Nanobody changes against NifW

The target is the nitrogenase-stabilizing/protective protein NifW from Bradyrhizobium.

Target sequence: MTEFVTSDFLASDLHTWLSQQHHGLRTFKTFQQKLETLSSDDPEQRAVCRLLSGLVGSYIEAFDEAPLPVTVADRAYGRLLDLVASLDLRGNTDRRLADINRIAACDLLH

Starting nanobody, numbered sequentially along the chain: QVQLQESGGGLVQPGGSLRLSCAASGRISDSMAMSWFRQAPGKEREFVAVAYGKINKTFYADSVQGRFTVSRDDAKNTVYLQMNSLKPEDTAVYYCAIGRSRGGDEEYEYWGQGTQVTVSS

Computed backbone of the complex, before any changes:
């Protein structure tokens, strides 16, 4: 059980939450909202959450007011889910530079 | 209102090529997606390819990736589908769909009437 002064939702909860969602654009919008809150409230995860928010924001902007075929949505969701699964979001880690580079190399629009 | 007219369908042997065109009667903007769908007898309509002007990106169904190429000519209000290495499984009515959507769903504003593509040995 985890206690948090500012929020009950932690960066380490991101993967599990995401894995339970539909693959549509609303999931990405909600995910970005969670990332913005975490980047504000969790100094240890701020940089990772901010970079993830930027990645997701580019995807949202691309498809806001545009049709989004299920095939395209499923691919992007799978890539995001795999990316988030690869990150160490449980605290301070030797992997932080590698995780930042992993996010920077990801393209949800491919 | 925009009307869409597909052309270029026909009968072709396996391994052959066809180029479909879809001409729009009205103005097409950069913010509109231009897509191809297909429906085989007894099957649900399925996504084939989409071209986005705003982000300058194209996407394809797995079954056509590497064989089909979608392109758009916004000056002519036309979307194209180049179909190479055709297989009998590509036999379907192909539909053009163009437009915007709210919230990123699969709904398009405008649909064509379809053009038949038959791949038969």
């Amino acid at each position: 059980m985890t206690e948090f002064v500012t929020s009950d939702f932690l960066a380490s909860d991101l993967h599990t939450w995401l894995s339970q969602q539909h693959h549509g654009l609303r999931t990405f919008k909600t995910f970005q909202q969670k990332l913005e809150t975490l980047s504000s409230d969790d100094p240890e995860q701020r940089a990772v959450c901010r970079l993830l928010s930027g990645l997701v924001g580019s995807y949202i902007e691309a498809f806001d007011e545009a049709p989004l075929p299920v095939t395209v949505a499923d691919r992007a969701y799978g890539r995001l889910l795999d990316l988030v699964a690869s990150l160490d979001l449980r605290g301070n880690t030797d992997r932080r530079l590698a995780d930042i580079n992993r996010i920077a190399a990801c393209d949800l629009l491919h | 209102q925009v009307q869409l007219q597909e052309s270029g369908g026909g009968l072709v042997q396996p391994g052959g090529s066809l180029r479909l065109s879809c001409a729009a009667s009205g103005r097409i903007s950069d913010s509109m997606a231009m897509s191809w769908f297909r429906q085989a007898p007894g099957k649900e309509r399925e996504f084939v390819a989409v071209a986005y002007g705003k982000i300058n990106k194209t996407f394809y169904a797995d079954s056509v990736q590497g064989r089909f190429t979608v392109s758009r000519d916004d000056a002519k209000n036309t979307v194209y589908l180049q179909m190479n290495s055709l297989k009998p499984e590509d036999t379907a009515v192909y539909y053009c769909a163009i437009g915007r959507s709210r919230g990123g769903d699969e709904e398009y504003e405008y649909w064509g009437q379809g053009t038949q593509v038959t791949v038969s040995s």

All structures and binding outcomes here are computational estimates, and none has been measured.

Step 1. Problem: With its Asp105 changed to Lys, in CDR3, does the binder hold the target more or less tightly? Solution: More tightly, by prediction, and this becomes the baseline. Asp105 has a backbone hydrogen bond with target Leu68, whereas Lys only brushes Ala66, Pro67 and Leu68. Binder Glu106 gains contact with Leu68, and binder Lys54 loses its bond to the target's Glu61 backbone. These contacts don't explain the gain, though a positive charge may suit the target's acidic Asp64 and Glu65.

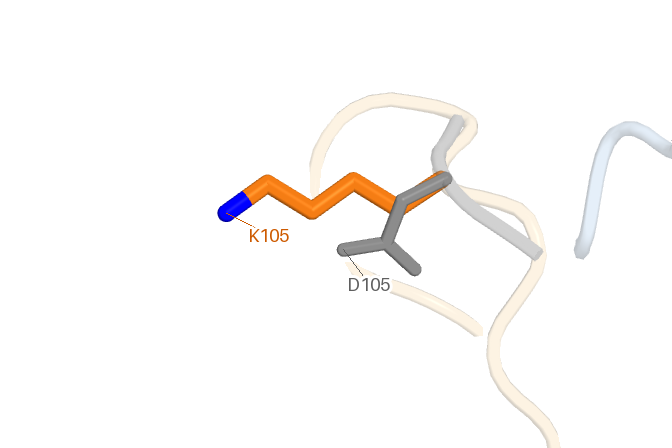
Asp105 to Lys, with the old side chain gray and the new one orange; target residues, blue in close-ups, are too distant to appear here. Dashes in these pictures mark polar contacts in a single prediction; a bond that most other predictions lack is treated as absent in the text.

Step 2. Problem: Would you expect Gly99 to Asn, in CDR3, to loosen the binder's hold? Solution: Yes, the predicted hold is far looser. Gly99 lightly touches target Pro67, and with Asn the binder cannot be placed reliably. There may be no room for a side chain here.

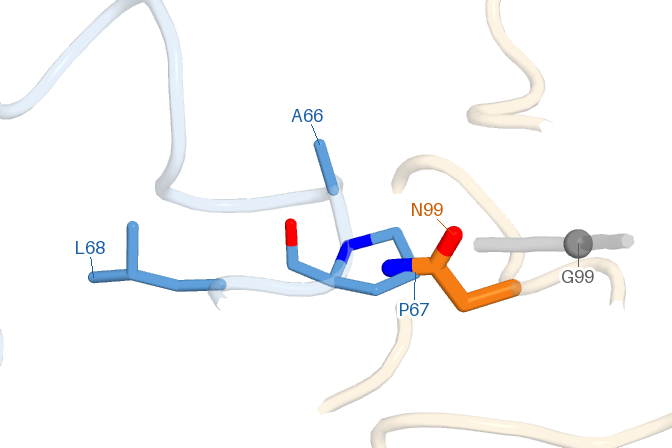
Gly99 to Asn, overlaid on the earlier pose, with target Ala66, Pro67 and Leu68.

Step 3. Problem: What is Gly104 to Asn, in CDR3, likely to do to binding? Solution: Likely diminish it greatly. Gly104 has a backbone hydrogen bond with target Phe63, while Asn keeps no consistent contact. Binder Gly103 also loses its backbone bond to target Asp64, although binder Ile55 gains contact with Phe63. The loop may depend on glycine's flexibility.

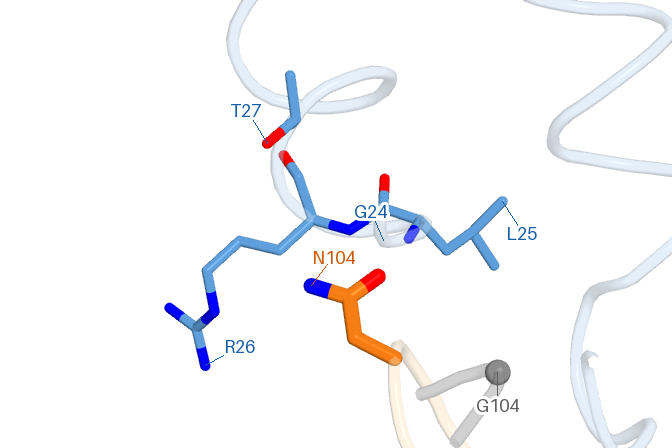
Gly104 to Asn, with the old binder overlaid on the new pose, near target Gly24, Leu25, Arg26 and Thr27.

Step 4. Problem: Does Ile55 to Val, in CDR2, lose or gain affinity? Solution: It loses a great deal of predicted affinity. Ile55 rests against target Ala62, and the Val variant has no dependable binding position. One carbon shorter, Val may fall short of this hydrophobic patch.

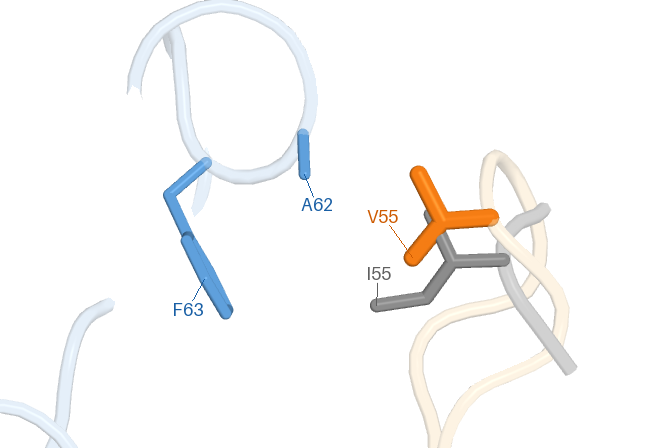
Ile55 to Val, with target Ala62 and Phe63.

Step 5. Problem: Should Lys57 to Trp, in CDR2, be considered a downgrade? Solution: Yes, a large predicted downgrade. Lys57 grazes target Asp107 and Leu109, while Trp leaves the binder's placement uncertain. The rigid ring may crowd this edge, and it gives up a charge that could complement Asp107.

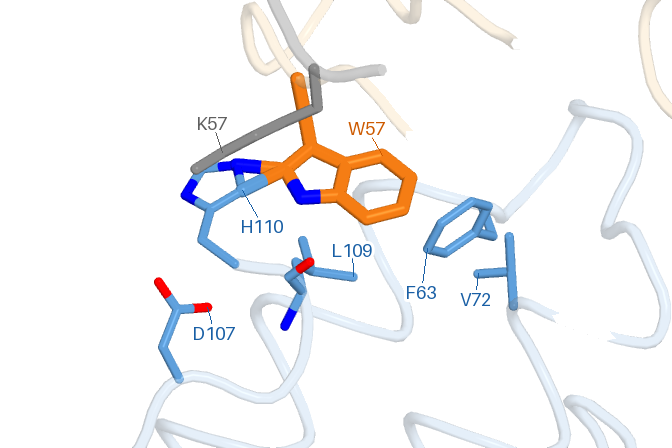
Lys57 to Trp, with target Phe63, Val72, Asp107, Leu109 and His110.

Step 6. Problem: With Tyr108 to Phe, in CDR3, does binding improve or drop? Solution: Predicted binding improves, and the change joins the baseline. Both rings lie against target Pro67, and the binder's framework Phe47 gains contact with target Val72. Dropping the hydroxyl plausibly suits this nonpolar surface while preserving the ring's fit against proline.

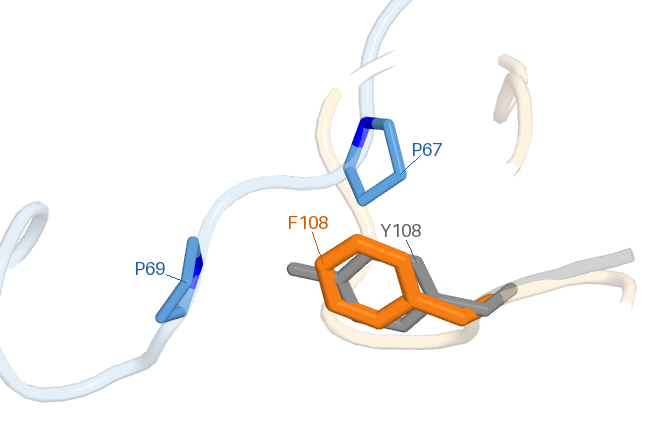
Tyr108 to Phe, with target Pro67 and Pro69.

Step 7. Problem: Would Val50 to Phe, in CDR2, loosen the hold? Solution: Yes, the modelled hold loosens sharply. Val50 only just reaches target Val72, yet Phe yields no trustworthy complex. A light contact need not mean spare room, and the ring probably overfills the space.

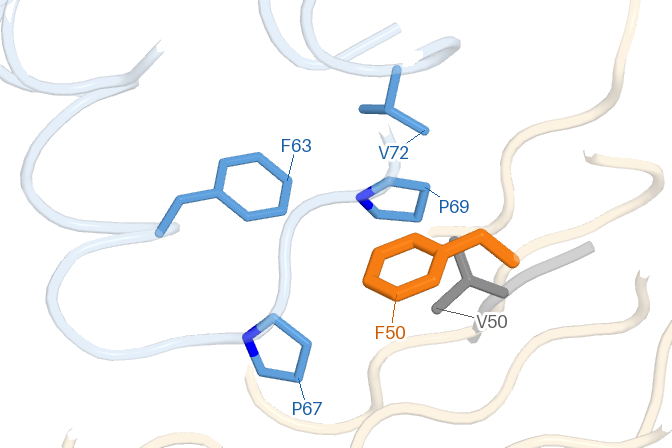
Val50 to Phe, with target Phe63, Pro67, Pro69 and Val72.

Step 8. Problem: What is Phe59 to Tyr, in CDR2, likely to do? Solution: Likely enhance binding, so it is carried forward. Phe59 nestles against target Phe63, Val72, Leu109 and His110. Tyr keeps all but His110 and adds a hydrogen bond to the Leu109 backbone. That bond may outweigh the losses, which include binder Phe47's contact with Val72 and binder Glu106's bond to the target's Val70 backbone.

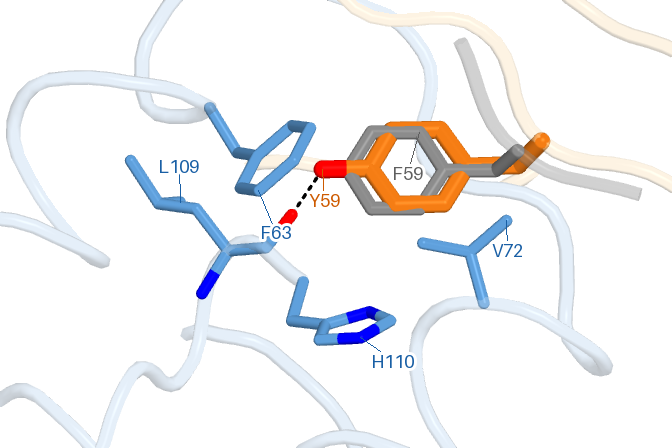
Phe59 to Tyr, with target Phe63, Val72, Leu109 and His110.

Step 9. Problem: Does Gly104 to Ser, in CDR3, lose or gain affinity? Solution: It loses predicted affinity. In this baseline Gly104 skims target Leu25, Phe63, Asp64, Ala66 and Leu68, but Ser holds no lasting contact. Binder Ser101 loses its backbone bond to Ala66 and its contact with target Pro67, and binder Gly103 loses its bond to Asp64. As with Asn, a side chain seems to disturb the surrounding loop.

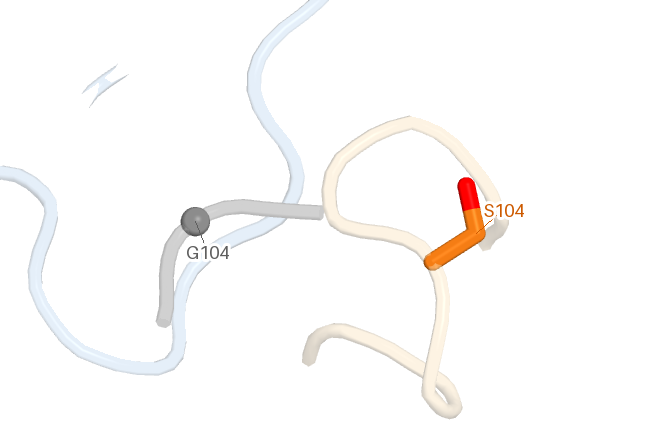
Gly104 to Ser, with the old binder overlaid on the new pose and no target residue close enough to draw.

Step 10. Problem: Is Lys105 to Arg, in CDR3, a downgrade? Solution: No, it is essentially a lateral move in the prediction, and Lys stays. Here both residues form a backbone hydrogen bond with target Leu68, and binder Tyr59 gains contact with target His110. Either positive side chain appears to serve.

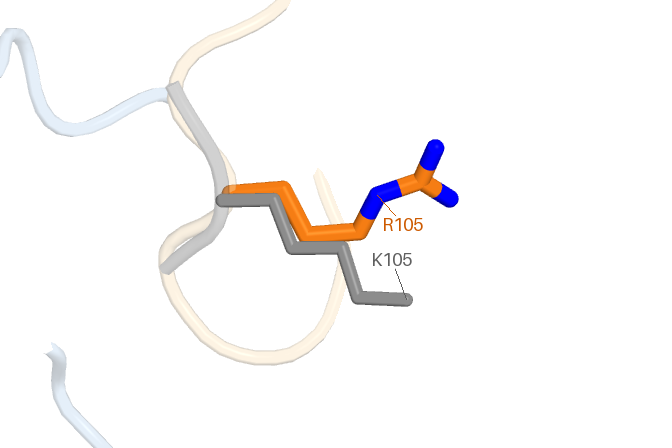
Lys105 to Arg, with no target residue close enough to draw.

Step 11. Problem: Does Tyr52 to Glu, in CDR2, bind better or worse? Solution: Far worse, by prediction. Tyr52 presses against target Phe63 and Ala66 and hydrogen-bonds to the Pro67 backbone. With Glu, no reliable arrangement emerges, probably because a charge replaces the ring on a largely nonpolar patch.

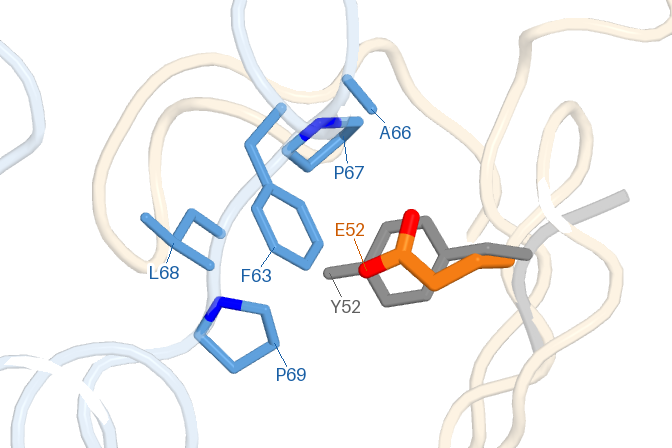
Tyr52 to Glu, overlaid on the earlier pose, with target Phe63, Ala66, Pro67, Leu68 and Pro69.

Step 12. Problem: Would you expect Gly103 to Ala, in CDR3, to loosen the hold? Solution: Yes, the computed hold loosens. Both residues make the backbone hydrogen bond with target Asp64, so the contacts don't account for the drop. The added methyl may strain the loop.

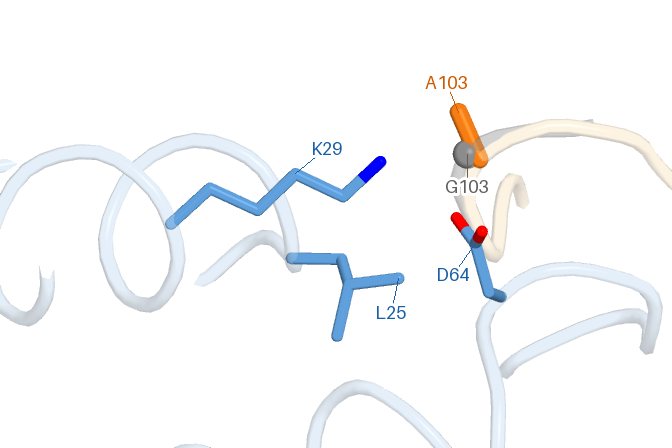
Gly103 to Ala, with target Leu25, Lys29 and Asp64.

Step 13. Problem: What is Ile55 to Gln, in CDR2, likely to do? Solution: Likely diminish binding severely. Ile55 now sits against target Ala62 and Phe63, and Gln leaves the binding position unresolved. Together with Val, this suggests that the site needs both isoleucine's reach and its nonpolar character.

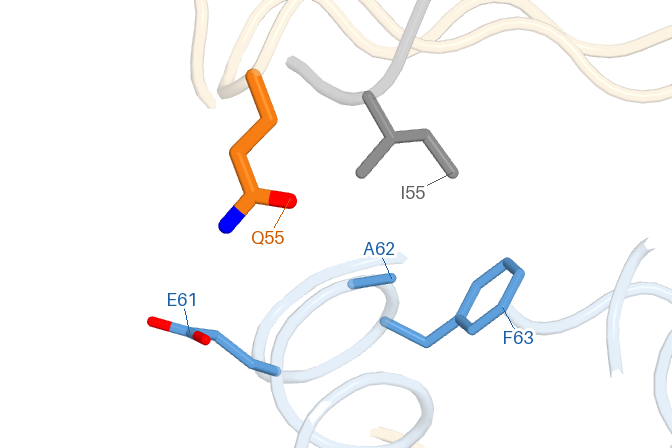
Ile55 to Gln, with target Glu61, Ala62 and Phe63.

Step 14. Problem: Does Glu106 to Ser, in CDR3, lose or gain affinity? Solution: Neither is predicted, and Glu stays. Glu106 leans on target Val70, whereas Ser merely brushes Leu68, Pro69 and Val70. The longer side chain and its charge apparently contribute little.

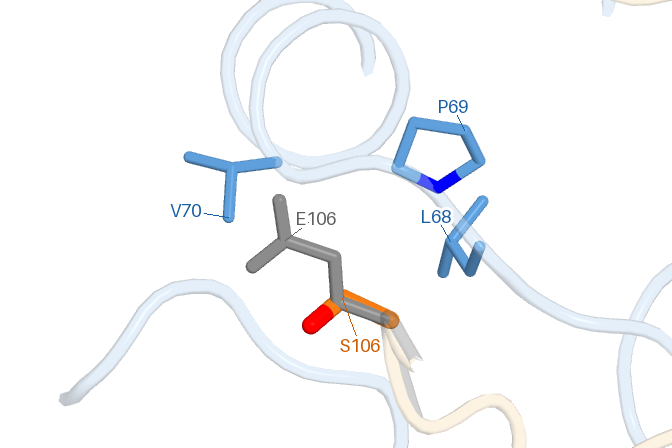
Glu106 to Ser, with target Leu68, Pro69 and Val70.

Step 15. Problem: Should Ala33 to Ser, in CDR1, count as a downgrade? Solution: Yes, a large one in the model. Ala33 fits against target Pro67, and the Ser variant cannot be positioned with confidence. Even one hydroxyl may be costly in a snug, nonpolar spot.

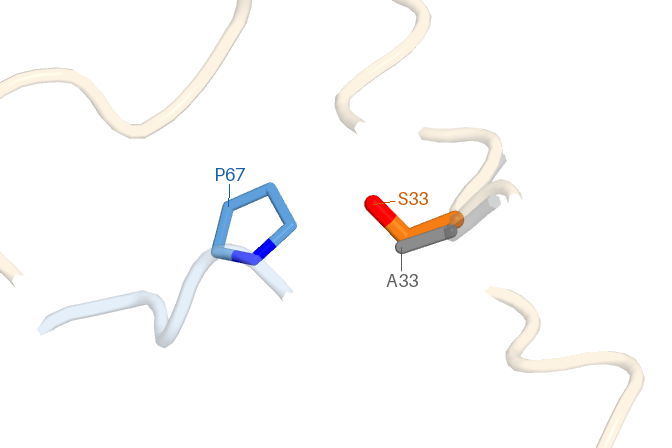
Ala33 to Ser, with target Pro67.

Step 16. Problem: With Ser31 to Gly, in CDR1, does binding improve or drop? Solution: Neither; predicted binding is about the same, and Ser stays. Both residues make only glancing contact with target Glu65 and Ala66, so this side chain seems dispensable.

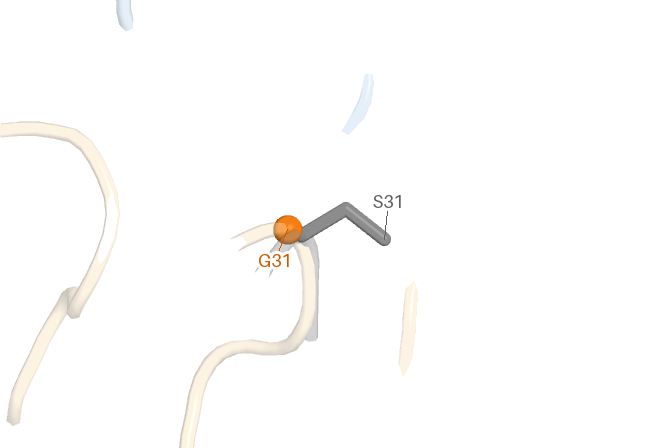
Ser31 to Gly, with no target residue close enough to draw.

The best design combines Asp105 to Lys, Tyr108 to Phe and Phe59 to Tyr. It is predicted to bind far better than the starting nanobody, with a confidently modelled interface.

Final sequence: QVQLQESGGGLVQPGGSLRLSCAASGRISDSMAMSWFRQAPGKEREFVAVAYGKINKTYYADSVQGRFTVSRDDAKNTVYLQMNSLKPEDTAVYYCAIGRSRGGKEEFEYWGQGTQVTVSS

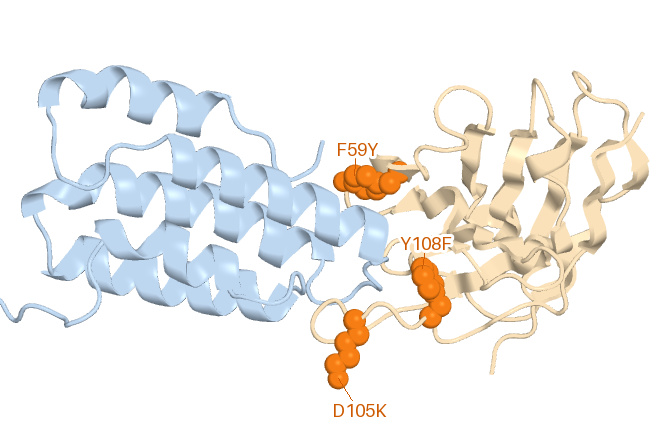
The final complex, with the target pale blue, the binder pale orange and the side chains that differ from the start as orange spheres.

The predictions favor close, nonpolar cover for target Pro67 and Phe63. Around Pro67, that means a small binder Ala33 and an aromatic Phe108. Around Phe63, it means the binder's Ile55, Tyr52 and Tyr59, with each tyrosine also hydrogen-bonding to the target's backbone.

Binder Ser101, Gly103 and Lys105 make backbone bonds along the target loop from Asp64 to Leu68, and the predictions favor glycine at binder positions 99, 103 and 104 and a positive charge at 105. In the framework, left unchanged throughout, Phe47 covers target Pro69 and Thr71, while the Tyr60 backbone and the Asp62 side chain hold target Arg75.

Binder positions 31 and 106 tolerate smaller residues. The predictions argue against bulky rings at 50 and 57, polar replacements at 33 and 55, a shorter side chain at 55, and an acid in place of Tyr52.